Client: The target is the universal stress protein from Atopococcus tabaci.

Target sequence: MRRIVLGYDGSAVAKKDINDILALAKGFPDLHIDILYVIPYNQAEDETIDLTGKFSRTNEERIRSIKEHFKALAEQQVSHSVEIVIGNPAERIIEYATVKDADLIMVGHRGLNPLREAFVGSVSRKVIRESPIPVYVIK

Starting nanobody: QVQLQESGGGLVQPGGSLRLSCAASGTDLSKGATGWYRQAPGKERELVASILSYGGLLYAESVEGRFTISRDNVKNTLYLQMNSLKPEDTAMYYCRDHYTNSWGQGTQVTVSS

The predicted pose of the binder on its target:
Amino acid sequence: MRRIVLGYDGSAVAKKDINDILALAKGFPDLHIDILYVIPYNQAEDETIDLTGKFSRTNEERIRSIKEHFKALAEQQVSHSVEIVIGNPAERIIEYATVKDADLIMVGHRGLNPLREAFVGSVSRKVIRESPIPVYVIK
Amino acid sequence: QVQLQESGGGLVQPGGSLRLSCAASGTDLSKGATGWYRQAPGKERELVASILSYGGLLYAESVEGRFTISRDNVKNTLYLQMNSLKPEDTAMYYCRDHYTNSWGQGTQVTVSS
């Protein structure tokens, strides 16, 4: 296992789940984790996108915040990167993982709607249904 | 039958430029993600650049600012403009069509003084 794509929706990932990711990484010394944060179209109305499809400088602060949230990865010397894209989260996660030849997709159990606690989120469900790559659901 | 045919590789000095082409038949490159991958001897194949299905561009960090991916949908051809070439860019370069999960045969790029 050399590449995991972690679909991140901006919600807090519990320390237990980060520790589970770290435990997995101990078995795979060449592992790289791509943290993909997808901004849904309905939240992107004020974003500036250049001609190459990249975000404006304001995403530097978002990347720093995401790196701080996952700082345990850096502390344990686990190779990782952060990418931010706009679009349908499930579609972007699956495509990004496919293009990167990822071995595993990780997605959160709980989507953007916490009031549906007993129900797998719509993003996670779509990723599970449509992914050609094994999917690990983080609780 | 899907065919992806790369061309434009060759021997070039450091700092030079090359333009790779990938002509496709039996598929429509605009229907999914397409991209360029490379494999150096003794290394795993890695993504160089891709045009994603929504039009977004993705570059490997090592080539960003130096390489430009583009596609001509009329000619059904994918391009990679490679500027400021370095010895580390020496590899076999492959075109990939994700819609059909097809690969080309590759074109060699060698950057050497």

Consultant: All structures and outcomes here are computed predictions, with nothing measured in an assay.

Client: Numbering each chain sequentially, how would the binder fare with L to T at position 52 and L to D at 58?

Consultant: Likely far worse than the starting design, our template. In CDR2, L52 rests against target E95 and V99, and L58 against target Y96. No reliable pose emerges, perhaps because polar replacements suit this partly hydrophobic helix face poorly.

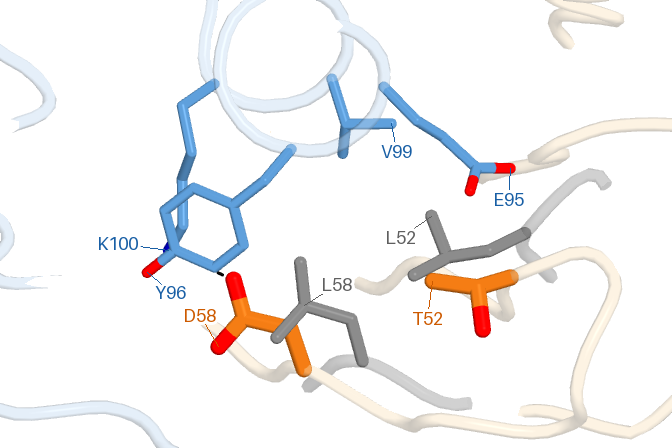
Mutations at 52 and 58 near target E95, Y96 and V99, with old side chains gray, new ones orange and target residues blue. Throughout, dashed lines are the polar contacts of just the one model drawn; the description keeps to bonds found in a majority of the models.

Client: How do S to L at 50, S to G at 53 and L to F at 58 change binding?

Consultant: They sharply erode predicted binding, leaving no trustworthy pose. Glycine cannot make S53's side-chain hydrogen bond to target E95, and the larger residues may crowd target V99 and Y96.

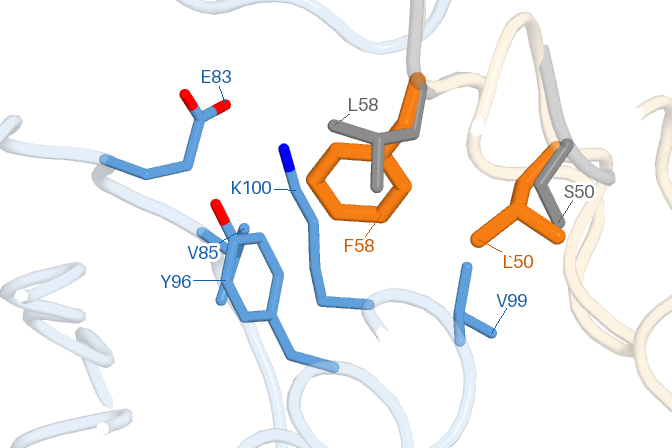
Mutations at 50 and 58, laid onto the template's pose, near target Y96 and V99.

Client: Do L to F at 52 and H to T at 98 tighten or loosen the modelled complex?

Consultant: They tighten it, and this candidate becomes the template. F52's broad ring adds target Y96 to E95 and V99, while binder L58 leaves Y96. In CDR3, the smaller threonine keeps target T98 but loses V99, and binder R96 gains a hydrogen bond to target T98's backbone. Either mutation could be responsible.

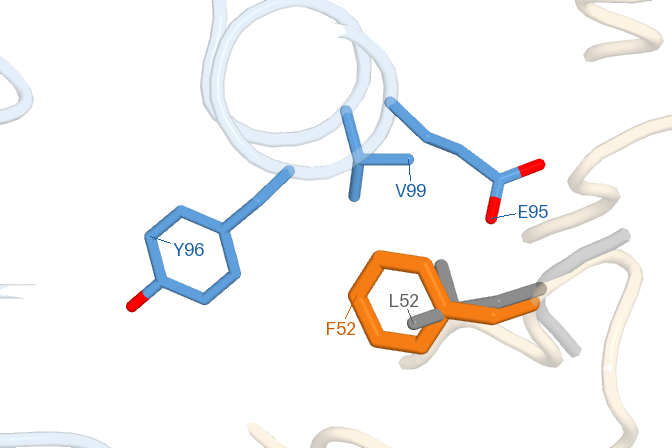
L to F at 52, with target E95, Y96 and V99.

Client: Plainly, do G to E at 32 and R to L at 96 help or harm?

Consultant: They harm predicted binding badly, and no pose is convincing. Leucine cannot form R96's salt bridge with target D101 or its hydrogen bond, while the CDR1 glutamate may repel nearby target E95.

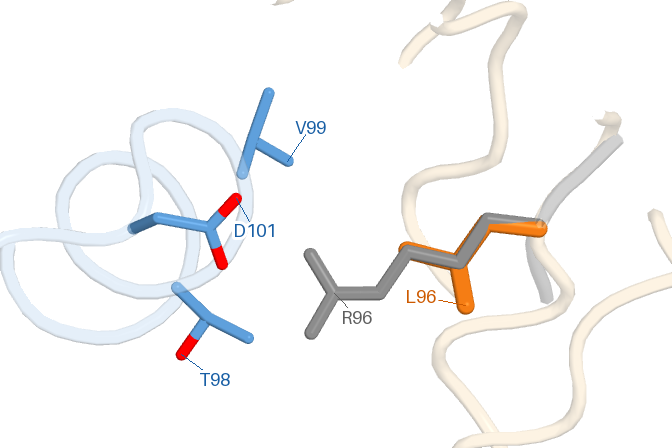
R to L at 96, laid onto the template's pose, with target T98, V99 and D101.

Client: Suppose we make S to T at 53 and T to H at 98. Is the binder poorer?

Consultant: Yes, much poorer in the prediction. T53 keeps serine's hydrogen bonds to target E95 and adds packing. H98 regains target V99, but binder R96 loses its backbone hydrogen bond to the target. That loss may matter, though it hardly explains so large a drop.

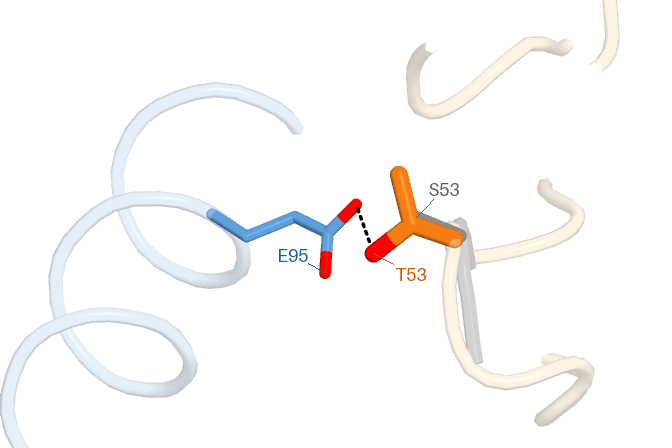
S to T at 53, with target E95.

Client: True or false: F to M at 52 with Y to I at 54 would favor binding.

Consultant: False; the pair is predicted to disfavor it. Methionine loses the ring's contact with target Y96. I54 lies against target R92 as tyrosine does, and a new hydrogen bond from binder S53 to R92 apparently cannot compensate.

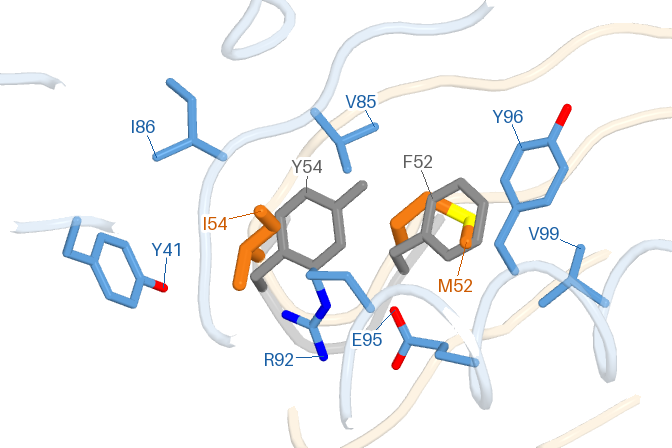
Mutations at 52 and 54, with target R92, E95, Y96 and V99.

Client: How would S to T at 53, Y to D at 54 and G to F at 56 fare?

Consultant: Likely better, and this becomes the template. Where tyrosine merely leans on target R92, D54 forms a salt bridge and hydrogen-bonds to target Y41, despite the like charges of E91 and E95 nearby. F56 covers target V85 and R92, which glycine does not, and T53 adds packing on E95. Binder F52 also reaches R92, and L58 regains Y96. No mutation earns the credit alone.

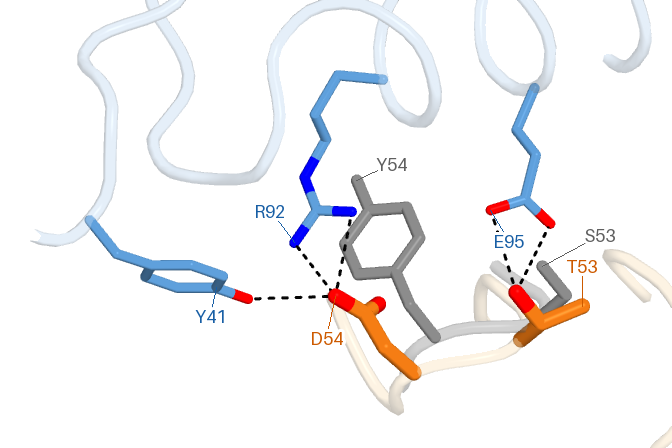
Mutations at 53 and 54, the old binder laid onto the new pose, with target Y41, R92 and E95.

Client: What do T to Y at 53 and R to H at 96 do to binding?

Consultant: They severely erode it in the model, which finds no dependable pose. Tyrosine may not fit threonine's place against target E95, and the shorter, mostly neutral histidine is a poor partner for target D101.

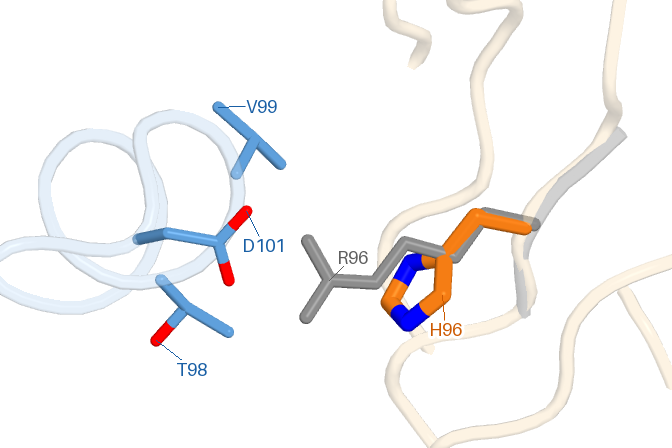
R to H at 96, laid onto the template's pose, with target T98, V99 and D101.

Client: Do F to I at 52 and D to F at 54 tighten or loosen the complex?

Consultant: They loosen the modelled complex greatly, leaving its pose uncertain. The candidate gives up both the ring spanning the target's helix and the charge pairing with target R92.

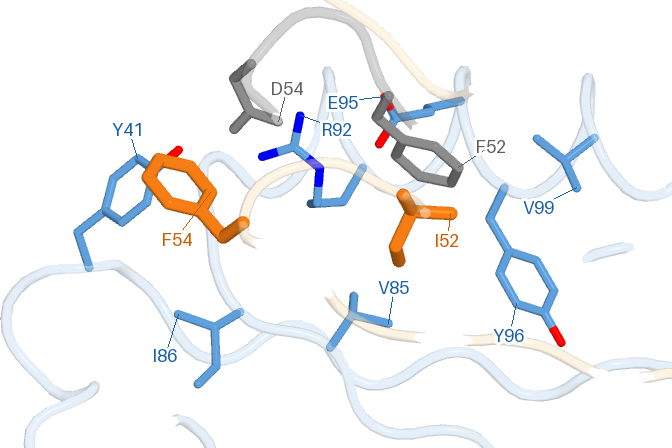
Mutations at 52 and 54, with target Y41, R92, E95 and Y96.

Client: Do F to L at 52, D to Y at 54 and F to I at 56 help or harm?

Consultant: They harm predicted binding considerably. L52 retains only target E95, Y54 just grazes target Y41 and R92, and I56 loses target V85. Gains elsewhere, including a hydrogen bond from T53's backbone to target R92, seem insufficient.

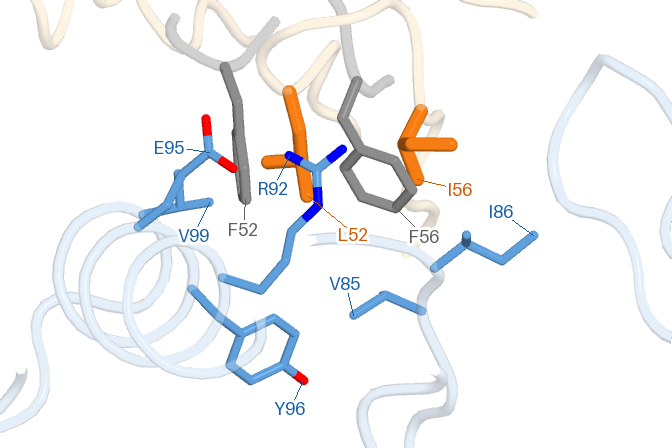
Mutations at 52 and 56, with target V85, R92, E95 and Y96.

Client: Suppose we make F to M at 52 and F to L at 56. Poorer?

Consultant: Yes, poorer as modelled. M52 still meets target R92, E95, Y96 and V99, and L56 still meets V85 and R92. The contacts therefore don't explain it, though flat rings may fit more snugly.

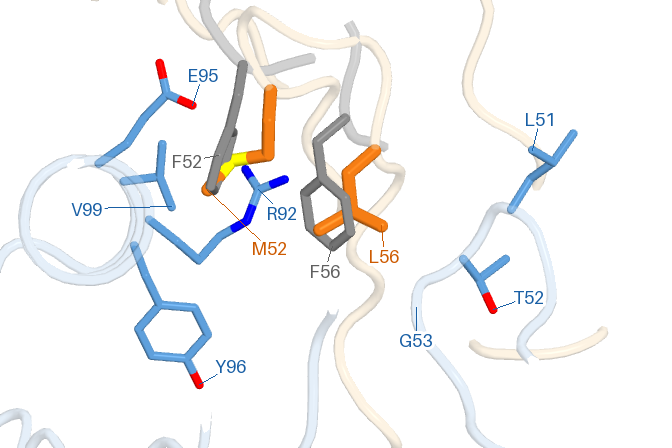
Mutations at 52 and 56, with target R92, E95, Y96 and V99.

Client: True or false: S to K at 50 with F to M at 52 would favor binding.

Consultant: False; predicted binding falls steeply, with no credible pose. Besides losing the ring at 52, the binder replaces a small serine skimming target V99 with a long, charged chain that may lack room.

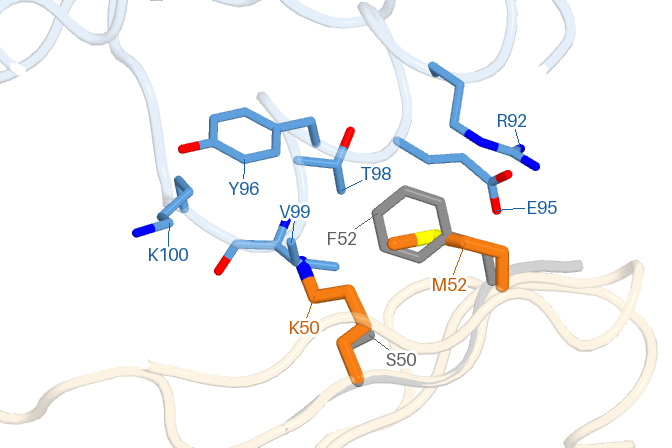
Mutations at 50 and 52, laid onto the template's pose, with target Y96, V99 and K100.

Client: How would F to M at 52, D to W at 54 and T to Y at 98 fare?

Consultant: Likely far worse than the template. M52 loses target R92 and Y96, and W54 trades aspartate's polar bonds for packing on R92 and E95. Y98 adds packing and a hydrogen bond at target V99, but binder R96 loses its own to target T98, as it does with histidine at 98.

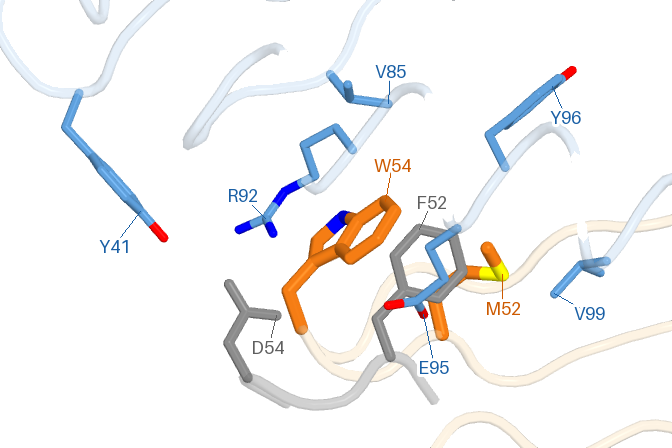
Mutations at 52 and 54, with target Y41, R92, E95 and Y96.

Client: How do A to D at 33, F to Y at 52 and L to A at 58 change binding?

Consultant: They strongly erode predicted binding, and no pose is reliable. D33 would put CDR1 charge near target E95, Y52 adds a hydroxyl to a packed site, and A58 is probably too short for target Y96.

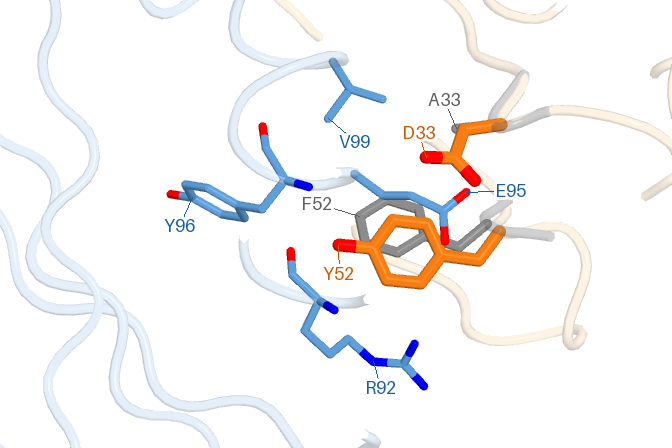
Mutations at 33 and 52, laid onto the template's pose, with target E95, Y96 and V99.

Client: Do L to I at 29, F to S at 56 and Y to W at 99 tighten or loosen the complex?

Consultant: They loosen it in the model. Binder positions 29 and 99 make no lasting target contact before or after, while S56 gives up packing on target V85 and R92. That is the visible loss, but indirect loop effects remain possible.

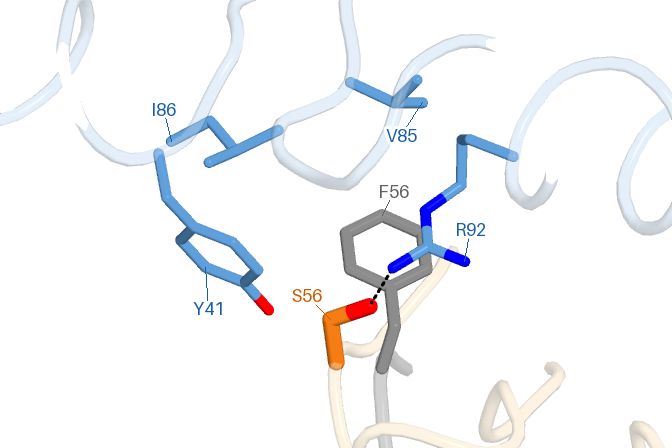
F to S at 56, with target V85, I86 and R92.

Client: Do F to L at 52, D to Y at 54 and F to Y at 56 help or harm?

Consultant: They do substantial harm to predicted binding. L52 again holds only target E95, and Y54 rests on target R92 without a salt bridge. Y56 leaves V85 and R92 for target G53 and K54, hydrogen-bonding to E83.

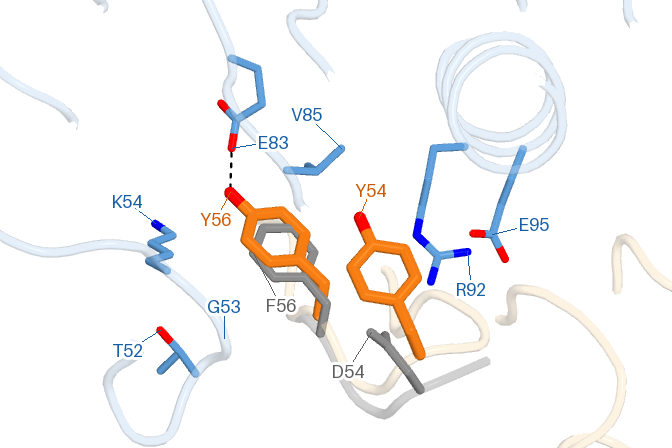
Mutations at 54 and 56, the old binder laid onto the new pose, with target G53, K54, E83 and R92.

Client: Suppose we make T to K at 53 and F to G at 56. Poorer?

Consultant: No, predicted to be about as good, so the template stays. K53 keeps only the backbone hydrogen bond to target E95, and G56 scarcely reaches target R92. Binder L58 gains target E83 while F52 loses Y96. The contacts don't explain the tie, but evidently neither T53 nor F56 is indispensable.

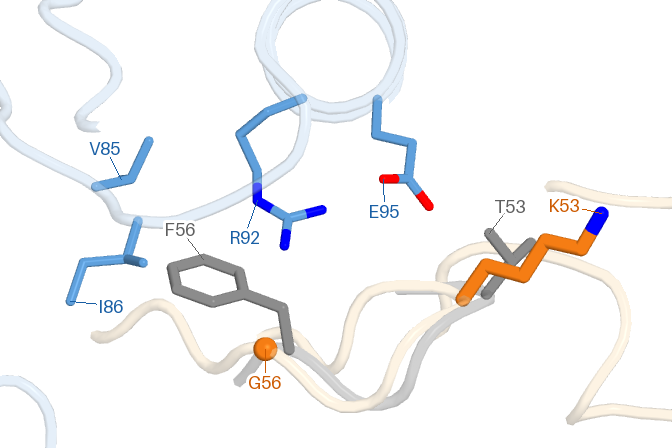
Mutations at 53 and 56, with target V85, R92 and E95.

Client: True or false: S to D at 50, T to K at 53 and R to L at 96 would favor binding.

Consultant: False; they are predicted to disfavor it heavily, and the binder docks differently. D50 pairs with target R92, K53 leaves E95, and L96 settles on target I86, abandoning the links to T98 and D101.

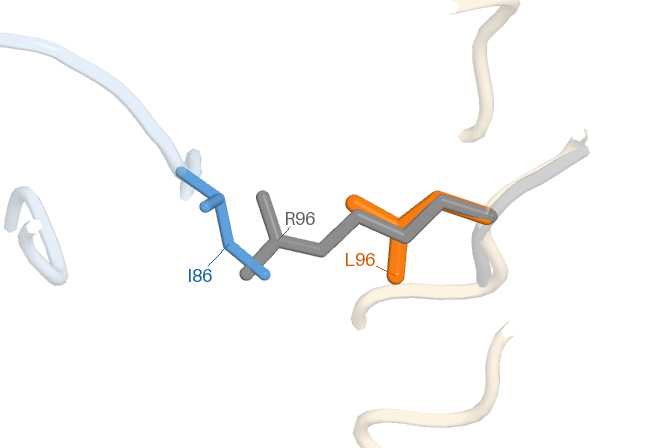
R to L at 96, the old binder laid onto the new pose, with target I86.

Client: Which design is best overall?

Consultant: The template carrying F52, T53, D54, F56 and T98, predicted to bind far better than the start: QVQLQESGGGLVQPGGSLRLSCAASGTDLSKGATGWYRQAPGKERELVASIFTDGFLLYAESVEGRFTISRDNVKNTLYLQMNSLKPEDTAMYYCRDTYTNSWGQGTQVTVSS

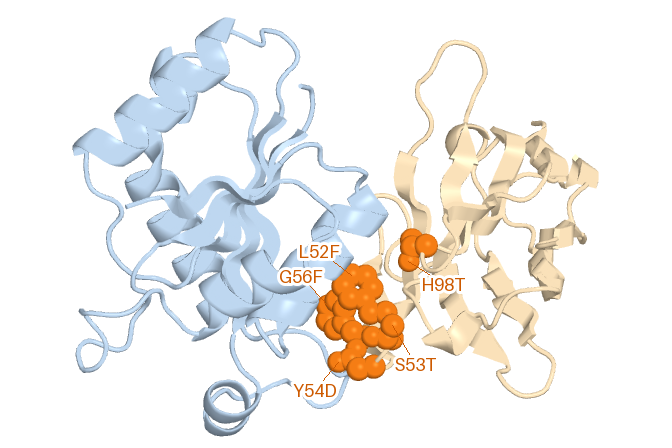
The final complex, target pale blue and binder pale orange, with side chains that differ from the start as orange spheres.

Client: What does this target want from a binder?

Consultant: Mutations always come in groups here, so individual preferences are inferences. The predictions favor phenylalanine at binder 52 across the target's R92 to V99 helix, aspartate at 54 for target R92 and Y41, and arginine at 96 for target D101. A small threonine at 98 seems to preserve that arginine's hydrogen bond to the target backbone. Position 53 holds target E95 through its backbone, with threonine or lysine workable, while 56 accepts phenylalanine or, alongside K53, glycine.

The favored design also keeps L58 on target Y96, and framework Y37, E44 and L47 on target V99, R2 and K100. The predictions argue against replacing F52 or R96, swapping D54 for an aromatic, enlarging or charging position 50, and placing acids in CDR1 near target E95.